The target is an Asp23/Gls24 family envelope stress response protein from Chloroflexota.

Target sequence: MGQERIGKVVISPRVLKTIARLTALSNPDVVRLALPGLFKFHIPSGGVAVRVEGNTVSINLHIVANARANMYELGRNIQKEITRAIQNIVGMQVKEVNVYIEGVGKSRSAS

Starting nanobody, numbered sequentially along its chain: QVQLVESGGGLVQAGGSLRLSCTASGRTSNIDSVAWFRQAPGKERDRVSAIIPLLDYTWYHDSVKGRFTISRDNAKNTVYLQMNSLKPEDTAVYYCAAAVAGDDDPDVVEWYWGQGTQVTVSS

This is the structural model for those sequences.
């Protein structure tokens, strides 16, 4: 393509990670994003890894879930919510959203 | 600290409309998202709708899509739930809730809840 263009638009992985993070944390059954640790090297910094291939995104999300949640339903709901958010906000295809429940905890509620 | 005050509940005939309001006060700058939940007698509290202001993104439970609309007015620190085409099945106590990011760890949120407002839809 030899067309003169004034520039390009590139969606950085950091934007995609932010969308995934905020969407997940808007679900009250997500207590927090999982943290890497001494023996938890598989957990990416910030609990979210994103891979971009063309206009297609793959997301690995690592969370601590509310112990009282239905884990399968939570995982499926997070997959749907993140897929919708990515598609609606940035217009990219989502190949997969992998949800890794790394632990359980109690949802925090301030009084 | 965040305080949430709901208003707009009441009794309405099936097919009618109500608008709920949720006004936030206190340290509102750390609010990541606001959601409406409802709880009918004998049932668990379910998320009905949510808004993530930074992303200008809204979410709806399938049972309310096309009938309910969530919106916000930043000048008033208020989130609304416009409820149209109401059904008896929508009868519940509706709660506004906010996910507030931790000062030192934004990957942890605390949930602040309003007192709830009753919505009753008669046949």
């Amino acid at each position: 393509m030899g067309q003169e263009r004034i520039g390009k638009v590139v969606i950085s992985p950091r934007v995609l990670k932010t969308i995934a993070r905020l969407t997940a944390l808007s679900n009250p059954d997500v207590v927090r994003l999982a943290l890497p640790g001494l023996f938890k090297f598989h957990i990416p910094s910030g609990g979210v890894a994103v891979r971009v291939e063309g206009n297609t995104v793959s997301i690995n999300l690592h969370i601590v879930a509310n112990a009282r949640a239905n884990m399968y339903e939570l995982g499926r709901n997070i997959q749907k919510e993140i897929t919708r958010a990515i598609q609606n906000i940035v217009g990219m295809q989502v190949k997969e959203v992998n949800v890794y429940i790394e632990g359980v905890g109690k949802s925090r509620s301030a009084s | 600290q965040v305080q949430l005050v709901e208003s707009g509940g009441g009794l309405v005939q099936a097919g009618g409309s109500l608008r709920l309001s949720c006004t936030a006060s206190g340290r509102t700058s750390n609010i990541d998202s606001v959601a409406w939940f409802r709880q009918a007698p004998g049932k668990e509290r379910d998320r009905v709708s949510a808004i993530i202001p930074l992303l200008d993104y809204t979410w709806y439970h399938d049972s309310v899509k096309g009938r309910f609309t969530i919106s916000r007015d930043n000048a008033k620190n208020t989130v609304y739930l416009q409820m149209n085409s109401l059904k008896p099945e929508d009868t519940a106590v509706y709660y506004c809730a906010a996910a507030v990011a931790g000062d030192d760890d934004p990957d942890v949120v605390e949930w602040y809840w309003g007192q709830g407002t009753q919505v009753t839809v008669s046949s």

All structures and binding effects described here are predicted by computation, and none has been measured.

## Variant 1: L54→H/D107→L

The changes L54→H/D107→L are expected to hurt badly. In the parent, the starting nanobody, L54 of CDR2 rests on the target's helical L22, while D107 of CDR3 packs against the target's strand residue L33 and forms a backbone-to-backbone hydrogen bond with it. The variant has no reliable binding pose. Histidine may suit the nonpolar L22 less well, but either change could be responsible.

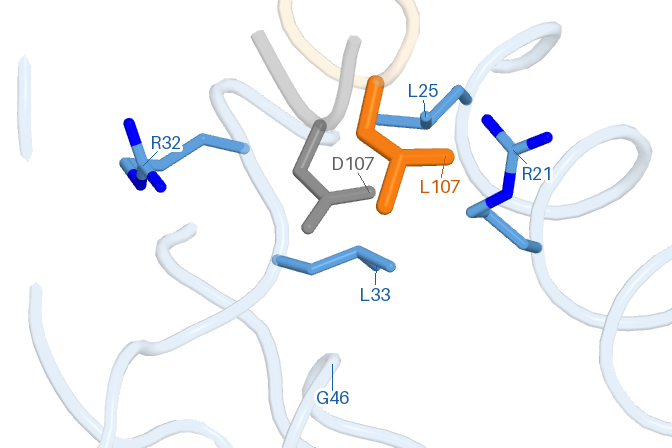
D107→L overlaid on the parent's pose near target R21, R32 and L33, with the old side chain gray, the new one orange and the target's residues blue. Dashes in these pictures mark polar contacts in a single prediction; the text follows the consensus of the predictions, so the two can differ.

## Variant 2: Y57→W/V108→P

With Y57→W/V108→P, computed binding goes down sharply, and the nanobody cannot be placed with confidence. The parent's Y57, in CDR2, hydrogen-bonds to target R84 and lies against R84, A85 and I89. Its V108, in CDR3, touches target R32 and R108. Tryptophan may crowd the helix, or proline may distort the backbone beside the pairing with target L33.

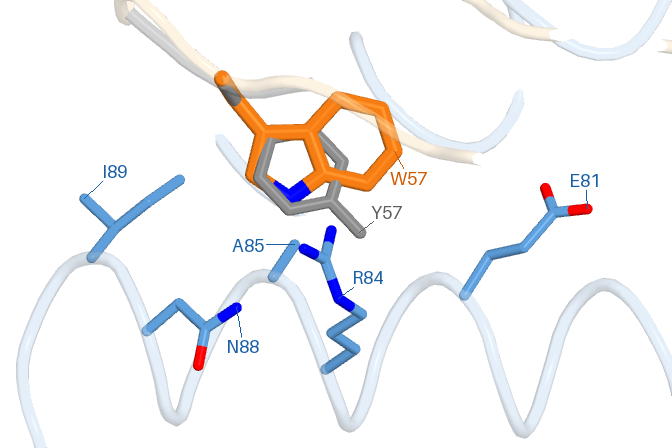
Y57→W overlaid on the parent's pose near target R84, A85 and I89.

## Variant 3: D107→K

On its own, D107→K is expected to hurt severely, leaving no dependable pose. The parent's hydrogen bond to target L33 uses only backbone atoms, yet the side chain evidently matters. Lysine brings a positive charge near target R21 and R32, so repulsion is a plausible cause.

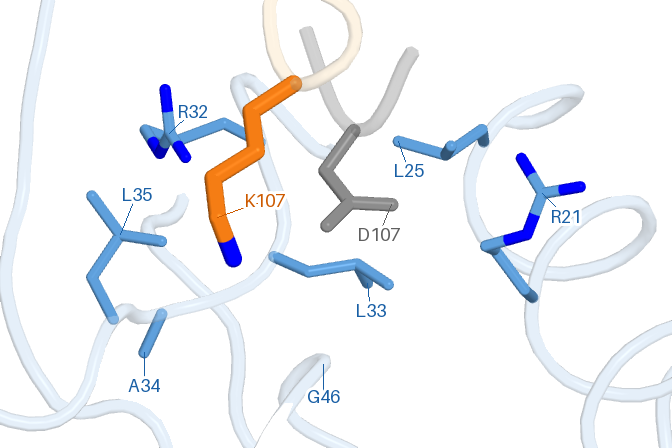
D107→K overlaid on the parent's pose near target R21, R32 and L33.

## Variant 4: I52→V/V108→I

Computed binding goes down with I52→V/V108→I. In CDR2, I52 spans target L22 and S26, whereas valine, one carbon shorter, reaches only L22. At binder position 108, isoleucine keeps target R32 but loses target R108. The binder's W59 gains a contact with target E81, which apparently does not compensate. Neither change can be blamed separately.

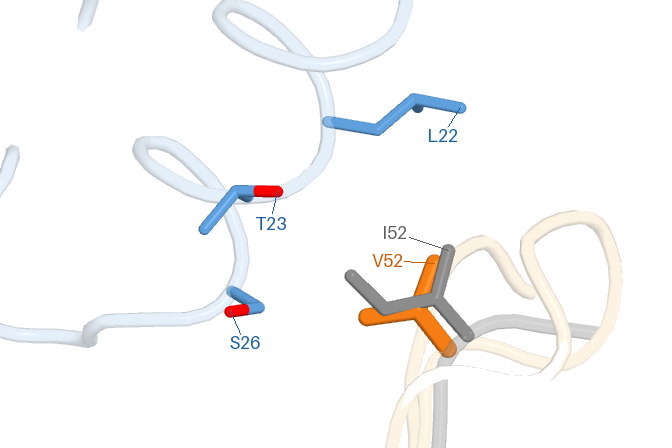
I52→V beside target L22, T23 and S26.

## Variant 5: W111→S

W111→S is expected to hurt greatly. This CDR3 tryptophan packs against target S26 and P28, and its backbone hydrogen-bonds to that of the target's loop residues R108 and A110. With serine, no convincing complex emerges. Serine could form the same backbone bonds, so the large ring probably supplies packing that holds them in place.

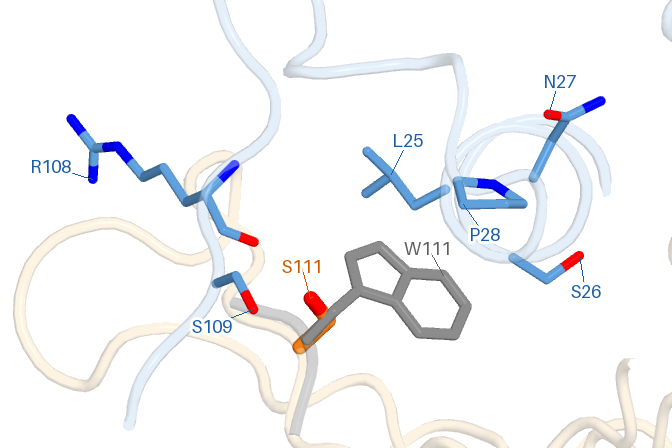
W111→S overlaid on the parent's pose near target S26, P28 and R108.

## Variant 6: Y57→M

Y57→M makes computed binding go down. Methionine still covers target A85 and I89, but loses both the hydrogen bond and the packing with R84. A new contact between binder E110 and target A110 does not make up the difference. A flexible chain seems a poorer match for this helix surface than a flat ring with a polar tip.

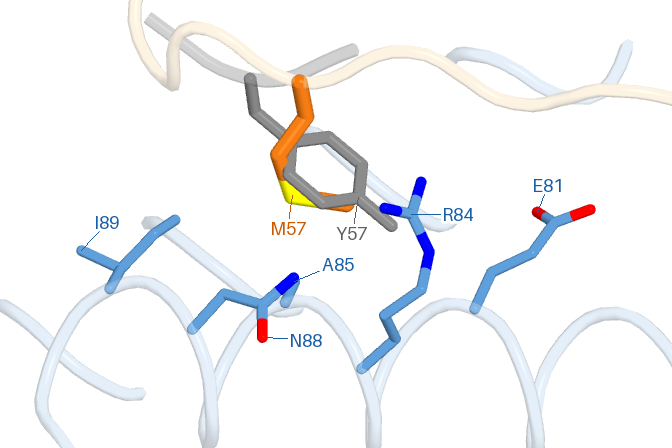
Y57→M beside target R84, A85 and I89.

## Variant 7: D107→N

D107→N is expected to help, and this variant becomes the parent. Asparagine keeps the same backbone hydrogen bond and packing with target L33, so the contacts do not explain the gain. The neutral amide is close to aspartate in shape and may cost less to shield from water, though that is conjecture.

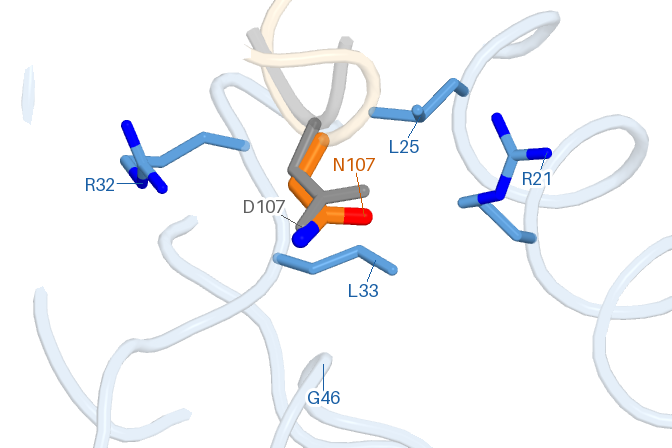
D107→N beside target R21, R32 and L33.

## Variant 8: Y57→F/Y112→Q

Computed binding goes down steeply with Y57→F/Y112→Q, and the pose becomes uncertain. In the new parent, Y57 packs on target A85 and I89 without the earlier bond to R84, while Y112 of CDR3 lies against target A110. One change removes a hydroxyl and the other an aromatic ring. The result cannot be assigned to either alone.

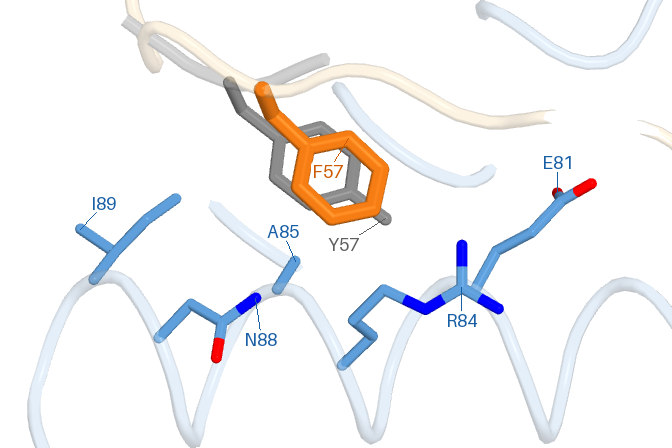
Y57→F beside target A85, N88 and I89.

## Variant 9: S33→T/D105→S

The pair S33→T/D105→S is expected to hurt heavily, and yields no trustworthy pose. The binder's S33, in CDR1, only grazes target S26, whereas D105 in CDR3 forms a salt bridge with target R32. Serine cannot supply that charge pairing, although threonine's extra methyl group could also be disruptive.

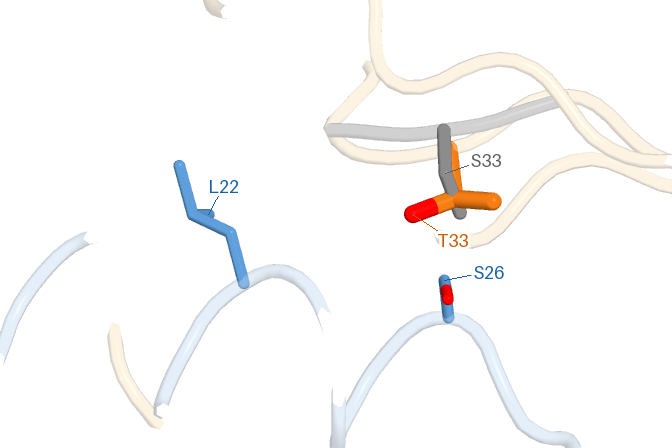
S33→T overlaid on the parent's pose near target L22 and S26.

## Variant 10: L54→I/N107→D

Under L54→I/N107→D, computed binding goes down. Isoleucine branches closer to the backbone than leucine and makes only marginal contact with target L22. Aspartate retains the contacts with target L33 and adds a salt bridge to target R21, but the variant still trails the parent. This agrees with the earlier preference for asparagine and leaves the cost of L54→I unknown.

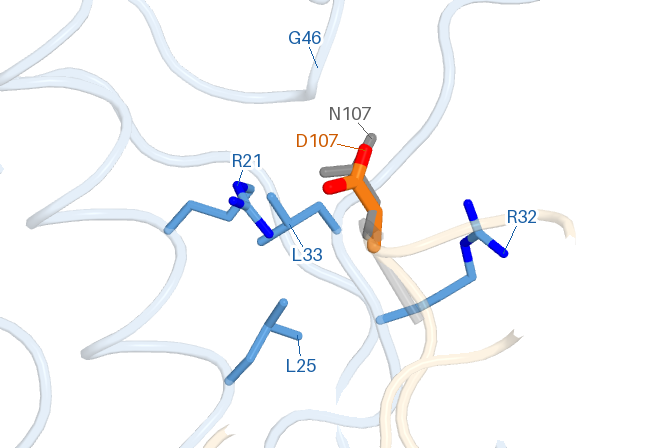
N107→D beside target R21, R32 and L33.

## Variant 11: I52→T

The single change I52→T is expected to hurt a great deal. The parent's isoleucine packs on target L22, and with threonine there is no credible pose. Threonine is also branched, but it is smaller and carries a hydroxyl, which probably makes it a poor partner for leucine's hydrocarbon surface.

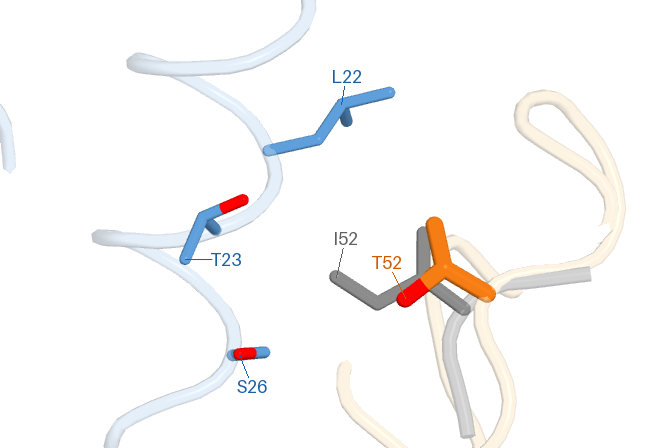
I52→T beside target L22, T23 and S26.

## Variant 12: W59→G/V108→Y

W59→G/V108→Y sends computed binding far down. The binder's W59, in CDR2, lightly brushes target E81 and R84, and glycine makes no lasting contact. Tyrosine at binder position 108 packs on target R32 just as valine does. So small a contact loss hardly explains the result. Glycine may loosen the nanobody's own structure, or tyrosine may fit awkwardly.

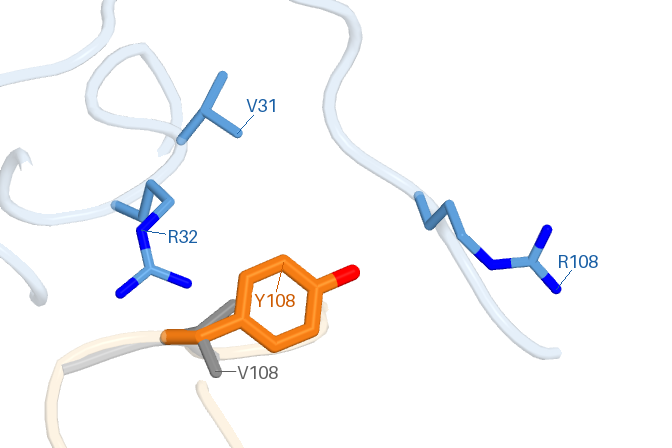
V108→Y beside target V31, R32 and R108.

## Variant 13: T58→W/P106→E

Computed binding goes up with T58→W/P106→E, and both changes pass into the parent. In CDR3, P106 offers target R21 only a backbone hydrogen bond. Glutamate keeps that bond, packs along the arginine and forms a salt bridge with it. In CDR2, T58 scarcely reaches target R84, and tryptophan has no consistent target contact. The contacts point to glutamate, though this variant alone cannot separate the two.

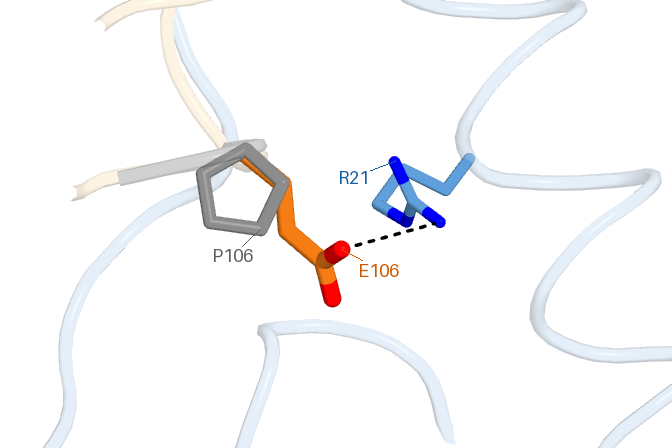
P106→E beside target R21.

## Variant 14: I52→P/E110→A

Together, I52→P/E110→A are expected to hurt severely, with no well-defined pose remaining. The parent's I52 contacts target L22, and its E110, in CDR3, packs against target R108. Proline may bend CDR2 away from the helix, while alanine removes both reach and negative charge beside an arginine. Either could account for the loss.

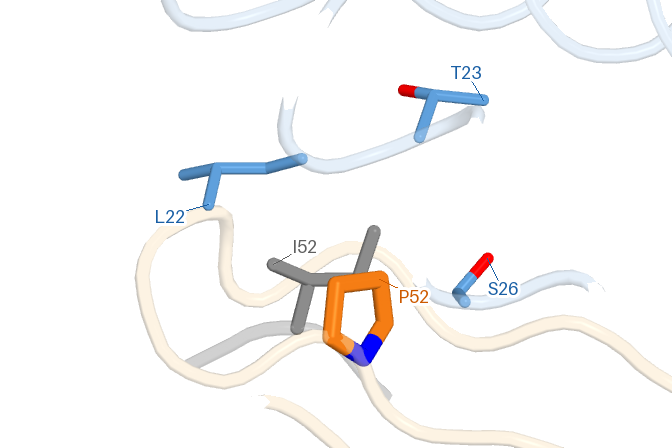
I52→P beside target L22, T23 and S26.

## Variant 15: E106→G/N107→I

For E106→G/N107→I, computed binding goes down. Glycine preserves the backbone bond to target R21 but gives up the packing and salt bridge. Isoleucine keeps the contacts with target L33 and also reaches L35, while the neighboring binder D105 loses its salt bridge to target R32. The added nonpolar contact seemingly cannot offset two lost charge pairs.

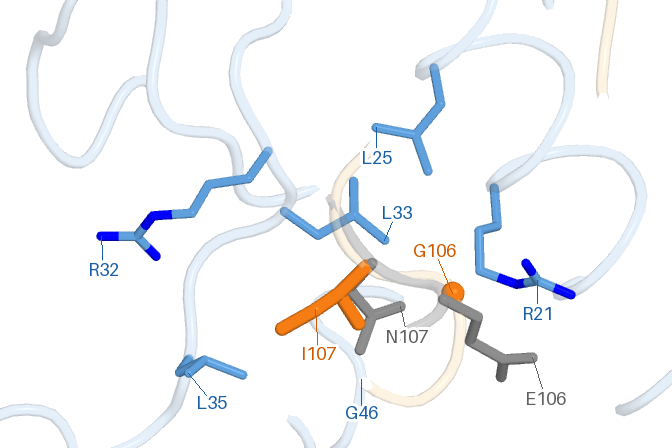
E106→G/N107→I near target R21, R32, L33 and L35.

## Variant 16: W58→T

Reverting with W58→T leaves computed binding about the same, and the parent keeps its tryptophan. Neither side chain holds a steady contact with the target. Because this variant retains E106, it isolates P106→E as the likely source of the gain in variant 13.

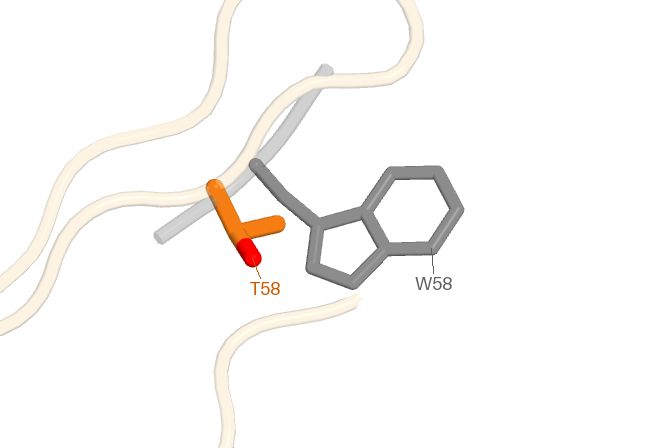
W58→T, with no target residue close enough to be drawn.

## The final design

The best design carries T58→W/P106→E/D107→N. Its computed binding is far above that of the starting nanobody, and its interface is predicted with confidence.

Final sequence: QVQLVESGGGLVQAGGSLRLSCTASGRTSNIDSVAWFRQAPGKERDRVSAIIPLLDYWWYHDSVKGRFTISRDNAKNTVYLQMNSLKPEDTAVYYCAAAVAGDDDENVVEWYWGQGTQVTVSS

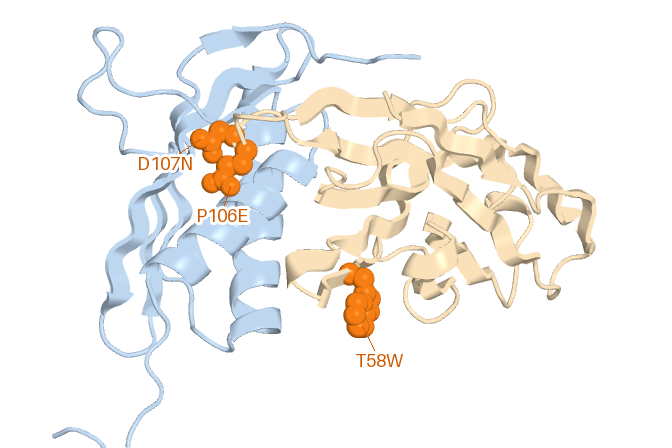
The whole final complex, with the target pale blue, the binder pale orange and the side chains that differ from the start as orange spheres.

## What the target wants

On the target's helices, the predictions favor nonpolar packing. Binder I52, L54 and L55 gather around target L22, with L55 also reaching I19 and I89, and Y57 covers target A85, N88 and I89. Threonine at 52 and methionine at 57 are each expected to hurt. Binder position 111 favors a large ring against target S26 and P28, with its backbone bonded to target R108 and A110. The framework also takes part through F37 on target P28 and R47, which hydrogen-bonds to target S26 and pairs with target E81.

Along CDR3, the predictions favor well-placed negative charge, with D105 facing target R32 and E106 facing target R21. Position 107, whose backbone pairs with target L33, does best with neutral asparagine among the residues tried, and lysine is to be avoided there. Position 58 accepts threonine or tryptophan about equally. Proline at 52 or 108 and glycine at 59 or 106 merit caution, although each was tried only alongside another change.